The nanobody covers a surface of its target, a bacterial BrnT family toxin, made up of several strands, the loop leading into one of them, and parts of the neighboring helices and C-terminal tail. This surface offers exposed backbone, hydrophobic side chains and acidic groups.

Target sequence: MSFEYDPQKAKTNQQKHGVSFAEAEMVFFDPLAIHDLDPDSTTEERFIAVGMGNMGSLLVVVYTLRGDIIRLISARRATKQERKTYETGI

Starting nanobody: QVQLQESGGGLVQPGGSLRLSCAASGFTIRDAEMSWVRQAPGEGREWVSSIVNGIGMIYYADSVKGRFTIARDNVKNTLYLLMDSLKSDDTAVYYCARRSYSEIEGSWGQGTQVTVSS

Residues are numbered sequentially along each chain, not by an antibody scheme. All structures and binding effects here come from computation, not measurement. Each variant is made from the running best, initially the starting nanobody, and compared with it.

## Variant 1: Met57 and Tyr101

Modeling suggests that, with Met57→Gln and Tyr101→His, the binder loses affinity. In CDR2, Met57 rests against the target's Met1 and Phe28. In CDR3, Tyr101 lies against target residues including Ile48 and Val50 and hydrogen-bonds to Glu82. Both substitutions plausibly sacrifice hydrophobic contact, but the variant cannot be placed reliably, and their effects cannot be separated.

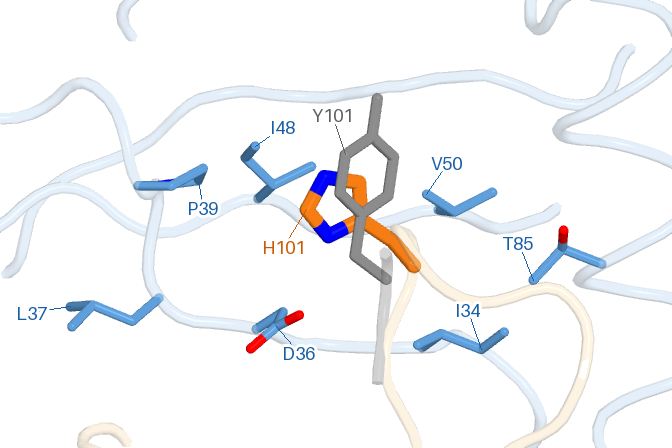
Tyr101→His, with the old side chain gray, the new one orange, and target residues including Asp36, Ile48 and Val50 blue. The close-ups each come from a single predicted structure, whose polar contacts are dashed; the text counts only contacts that most of the models share.

## Variant 2: Ser100

Following Ser100→Asp, the nanobody is predicted to bind far more weakly. Ser100 hydrogen-bonds to the target's Asp36. The new arrangement is uncertain, but aspartate would probably turn that bond into repulsion between negative charges.

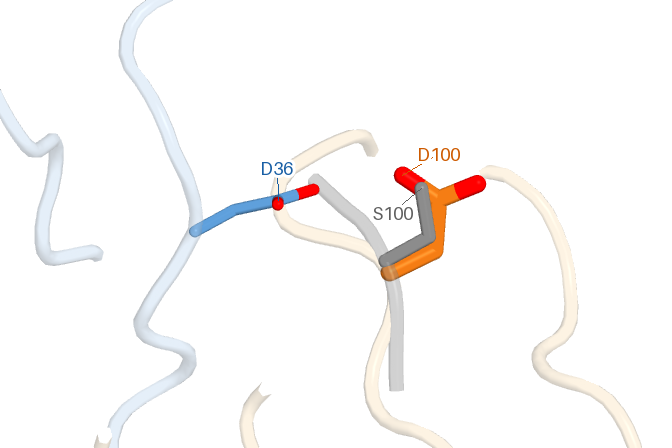
Ser100→Asp, overlaid on the earlier pose beside target Asp36.

## Variant 3: Ser35 and Gly106

Swap in Ser35→Val and Gly106→Pro, and the nanobody ends up a stronger predicted binder. Ser35 grazes the target's Ile90, whereas Val35 makes no lasting target contact. Gly106 has no stable partner, but Pro106 settles against the target's Gly89 and may stiffen CDR3. Either substitution could be responsible, and both carry forward.

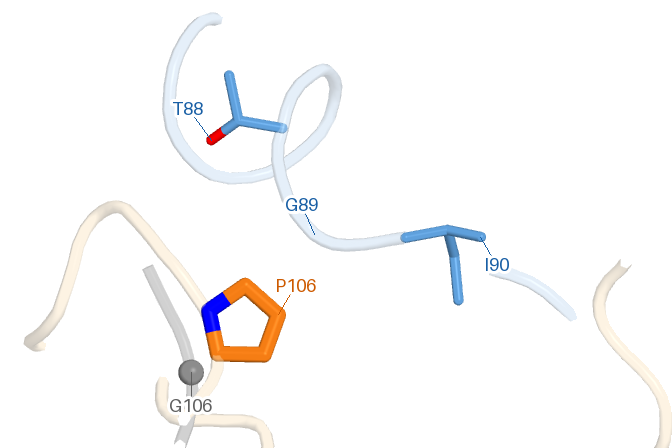
Gly106→Pro beside target Thr88, Gly89 and Ile90.

## Variant 4: Arg99

Upon Arg99→Tyr, the binder loses much of its modeled affinity. Arg99 hydrogen-bonds to the backbone of target Leu32 while lying against Ile34 and Ile90. Tyrosine's placement is unresolved, but a rigid ring probably cannot mimic arginine's flexible stem and hydrogen-donating tip.

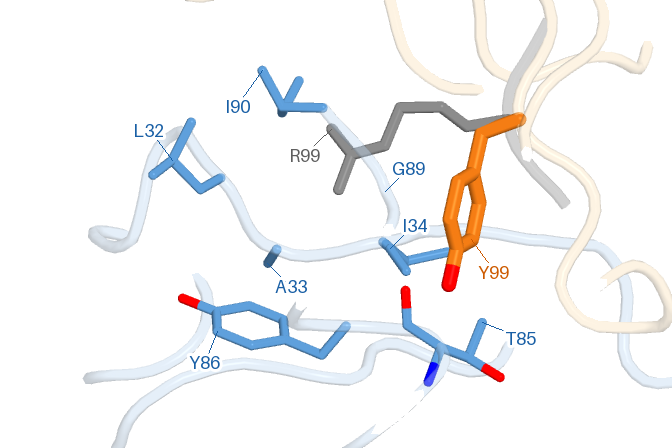
Arg99→Tyr, overlaid on the earlier pose near target Leu32, Ile34 and Ile90.

## Variant 5: Glu33 and Arg99

Following Glu33→Tyr and Arg99→Tyr, predicted binding is far weaker. Besides the arginine, this removes the glutamate that hydrogen-bonds to the backbone of target His35, and no dependable complex emerges. Tyr99 is already costly alone, so Tyr33's effect is unclear.

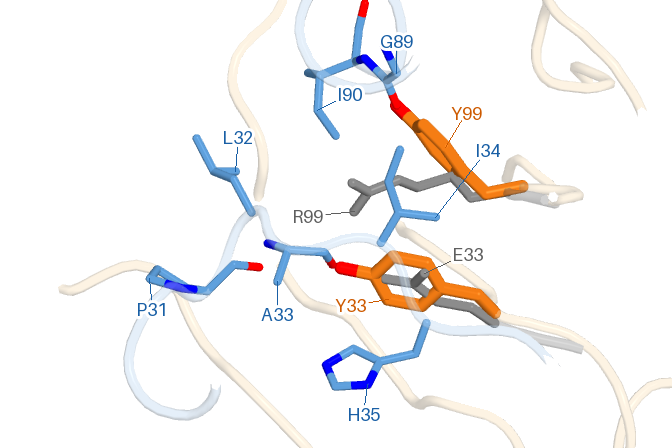
Glu33→Tyr and Arg99→Tyr, overlaid on the earlier pose near target Leu32, Ile34 and His35.

## Variant 6: Val52

Swap in Val52→Leu and the result is a weaker predicted binder. Both side chains sit against the target's His35, but the binder's Arg99 now loses contact with target Ile90. The longer leucine may nudge the nanobody out of position.

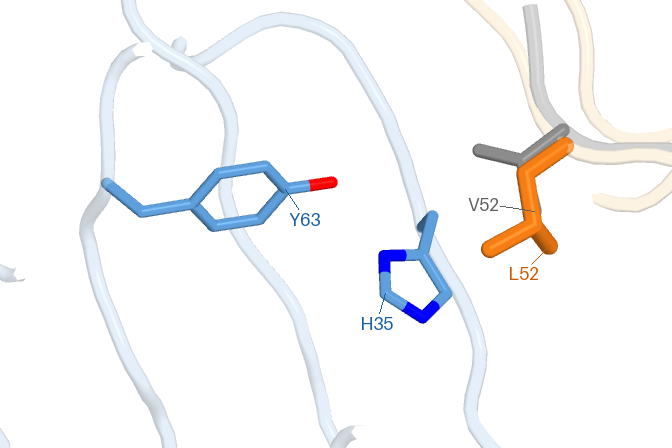
Val52→Leu beside target His35 and Tyr63.

## Variant 7: Arg99

Modeling suggests that Arg99→Pro costs the binder a great deal of affinity. The bound geometry is uncertain, but proline cannot donate arginine's hydrogen bond to target Leu32 and is probably too short to span Ile34 and Ile90.

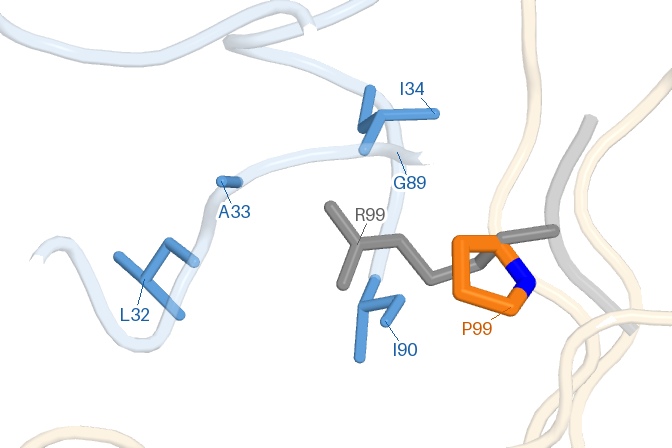
Arg99→Pro near target Leu32, Ile34 and Ile90.

## Variant 8: Ser50 and Asn53

Following Ser50→Trp and Asn53→Phe, the nanobody is expected to bind far more weakly. Ser50 only brushes the target's Pro31, while Trp50 presses against it and hydrogen-bonds to its backbone. Phe53, like Asn53, contacts target Phe47. However, the binder's Trp47 loses Pro31, and its Tyr59 loses a hydrogen bond to target Phe28. The added bulk seems to displace established contacts.

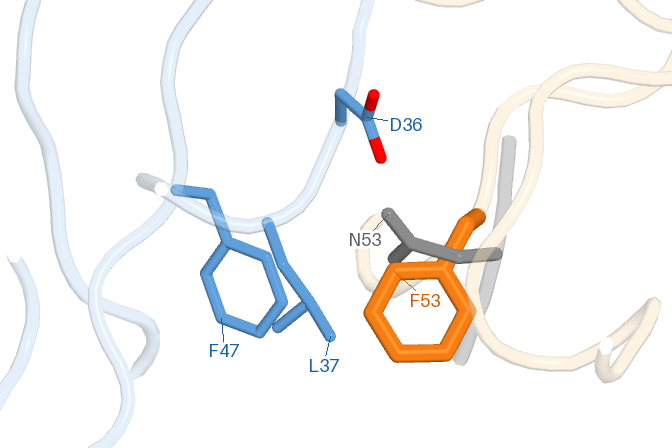
Asn53→Phe beside target Asp36, Leu37 and Phe47.

## Variant 9: Arg99

Swap in Arg99→His and the nanobody becomes a much weaker predicted binder. It cannot be positioned with confidence. Histidine can donate hydrogen bonds, but likely lacks the reach to engage the target's Leu32 backbone while covering Ile34 and Ile90.

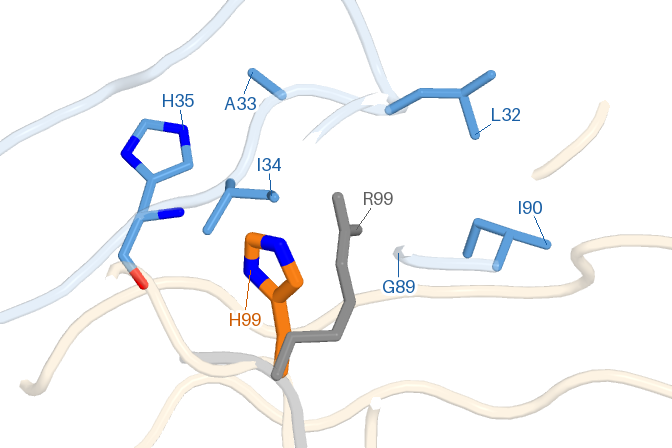
Arg99→His, overlaid on the earlier pose near target Leu32, Ile34 and Ile90.

## Variant 10: Tyr59

Upon Tyr59→Asn, the binder loses modeled affinity. Asn59 keeps tyrosine's contact with the target's Pro31 but drops the hydrogen bond to Phe28's backbone, presumably because it is shorter. A new contact between binder Ile104 and target Gln81 apparently does not compensate.

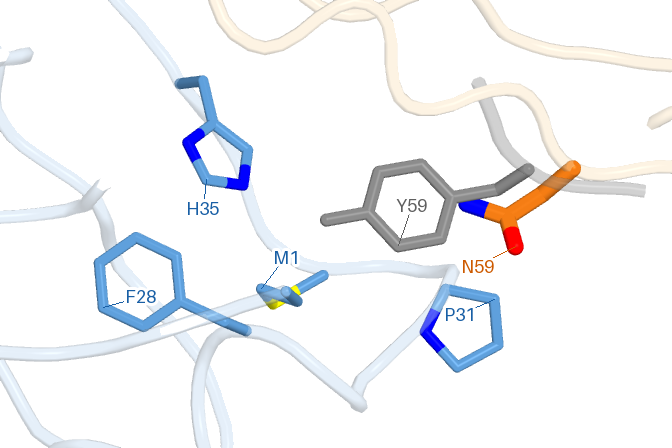
Tyr59→Asn near target Met1, Phe28 and Pro31.

## Variant 11: Arg99 and Ile104

Following Arg99→Tyr and Ile104→Leu, computed binding is far weaker. In the running best, Ile104 hydrogen-bonds through its backbone to target Thr88, which leucine could also do in principle. The variant yields no trustworthy structure, and losing Arg99 could explain the whole decline.

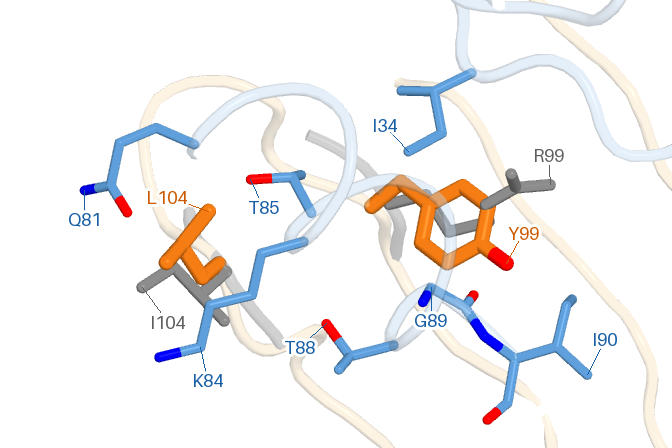
Arg99→Tyr and Ile104→Leu, overlaid on the earlier pose near target Ile34, Thr88 and Ile90.

## Variant 12: Arg99 and Ser100

Swap in Arg99→Tyr and Ser100→Lys, and predicted binding ends up much weaker. Lysine might replace serine's hydrogen bond to target Asp36 with a salt bridge, but the complex is too uncertain to tell. Any benefit falls short of offsetting Tyr99.

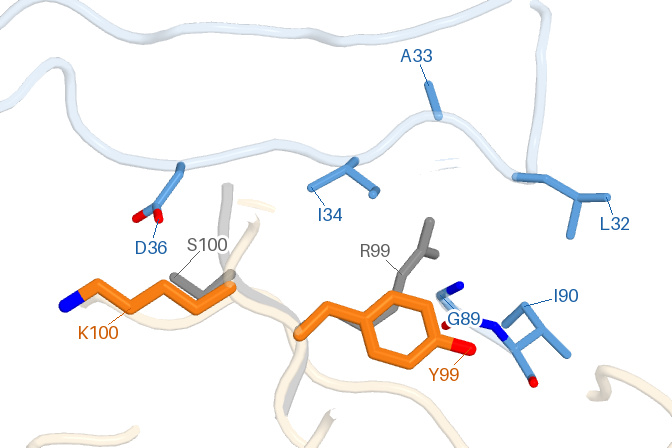
Arg99→Tyr and Ser100→Lys, overlaid on the earlier pose near target Ile34, Asp36 and Ile90.

## Variant 13: Ser50 and Val52

Modeling suggests that, with Ser50→Asp and Val52→Thr, affinity falls sharply. Ser50 lightly touches the target's Pro31 and Val52 meets its His35, but neither replacement can be located reliably. Threonine preserves valine's shape, so the likelier problem is a negative charge confined beside the target's loop.

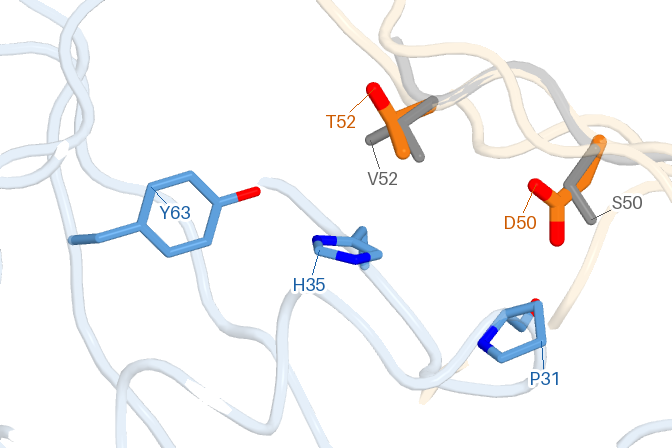
Ser50→Asp and Val52→Thr, overlaid on the earlier pose near target Pro31, His35 and Tyr63.

## Variant 14: Val52 and Ile55

Following Val52→Thr and Ile55→Asp, the nanobody is predicted to bind more strongly. Thr52 keeps the contact with target His35, while Asp55 only skims target Leu65, where isoleucine rested. The binder's Asn53 now touches target Asp36 and hydrogen-bonds to its backbone, suggesting that CDR2 resettles. Neither substitution can be credited alone, and both carry forward. Threonine's acceptance here further implicates Asp50 in the previous variant.

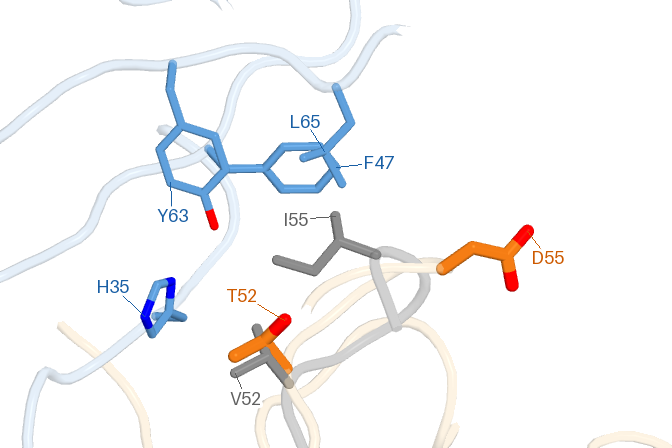
Val52→Thr and Ile55→Asp near target His35, Phe47, Tyr63 and Leu65.

## Variant 15: Ser50 and Arg99

Swap in Ser50→Arg and Arg99→Lys, and the nanobody ends up a far weaker predicted binder. Arg50 gains hydrogen bonds to the target backbone at Asp30, Pro31 and Ala33. Lys99 still touches target Ile90, but lacks arginine's contact with Ile34 and its bonds to the Leu32 and Ala33 backbone. Binder Tyr59 also loses Pro31. Keeping the positive charge at position 99 may be insufficient, though crowding by Arg50 could also explain the loss.

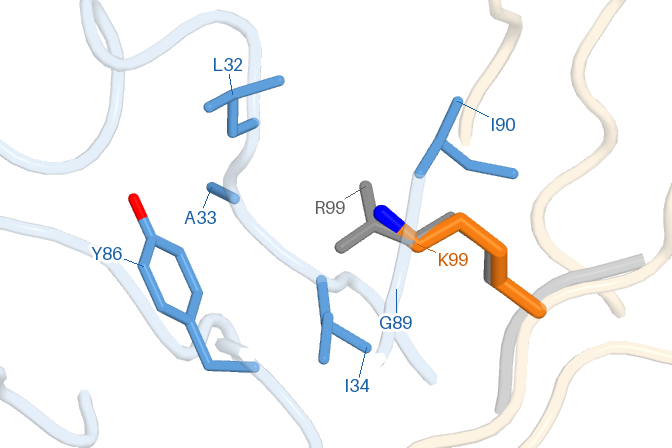
Arg99→Lys near target Leu32, Ala33, Ile34 and Ile90.

## Variant 16: Asn53

Modeling suggests that, upon Asn53→Gly, the binder gains affinity. Asn53 contacts the target's His35, Asp36 and Phe47 and bonds to Asp36's backbone, whereas glycine merely grazes Phe47 and Leu65. The contacts do not explain the gain, though glycine may relieve strain in CDR2. The substitution is kept.

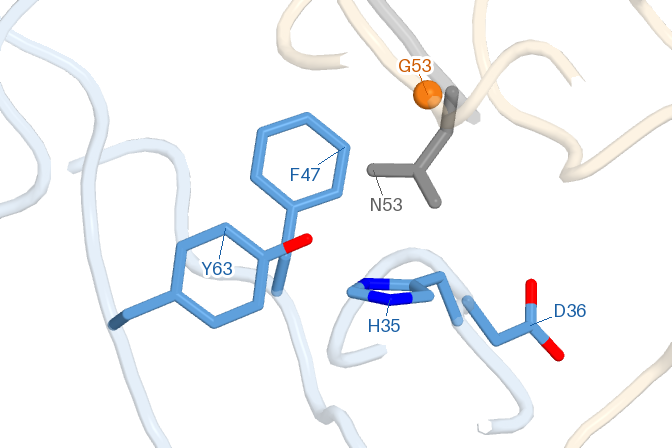
Asn53→Gly near target His35, Asp36 and Phe47.

## What the target asks of a binder

The best design overall is variant 16, which combines Ser35→Val, Val52→Thr, Asn53→Gly, Ile55→Asp and Gly106→Pro. It is predicted to bind far more strongly than the starting nanobody, with a confidently modeled interface.

Final sequence: QVQLQESGGGLVQPGGSLRLSCAASGFTIRDAEMVWVRQAPGEGREWVSSITGGDGMIYYADSVKGRFTIARDNVKNTLYLLMDSLKSDDTAVYYCARRSYSEIEPSWGQGTQVTVSS

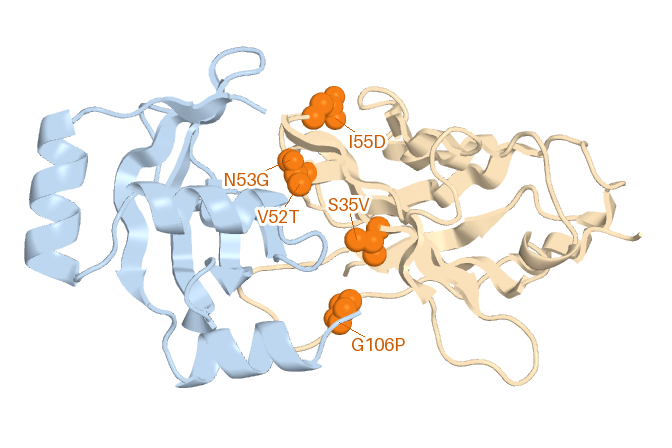
The whole final complex, with the target pale blue, the binder pale orange, and side chains that differ from the start as orange spheres.

The predictions favor a binder that hydrogen-bonds to the target's exposed backbone while covering nearby hydrophobic side chains. The clearest preference is arginine at binder position 99, reaching the target's Leu32 and Ala33 backbone across Ile34 and Ile90. Beside it, small, neutral Ser100 suits target Asp36, and in CDR2, Tyr59 has the length to reach target Phe28. The binder's Glu33, Met57 and Tyr101 add polar and hydrophobic contacts, although none is varied alone.

Elsewhere, the models favor a compact branched residue at binder position 52 against target His35, and glycine at 53. The binder's Val37, Trp47, Pro106 and Trp108 provide a hydrophobic surround for target Ile90. The predictions argue against replacing Arg99, placing an acid at 100, lengthening 52 or shortening 59. Bulky or charged residues at 50 also look unfavorable, though that evidence comes only from paired substitutions.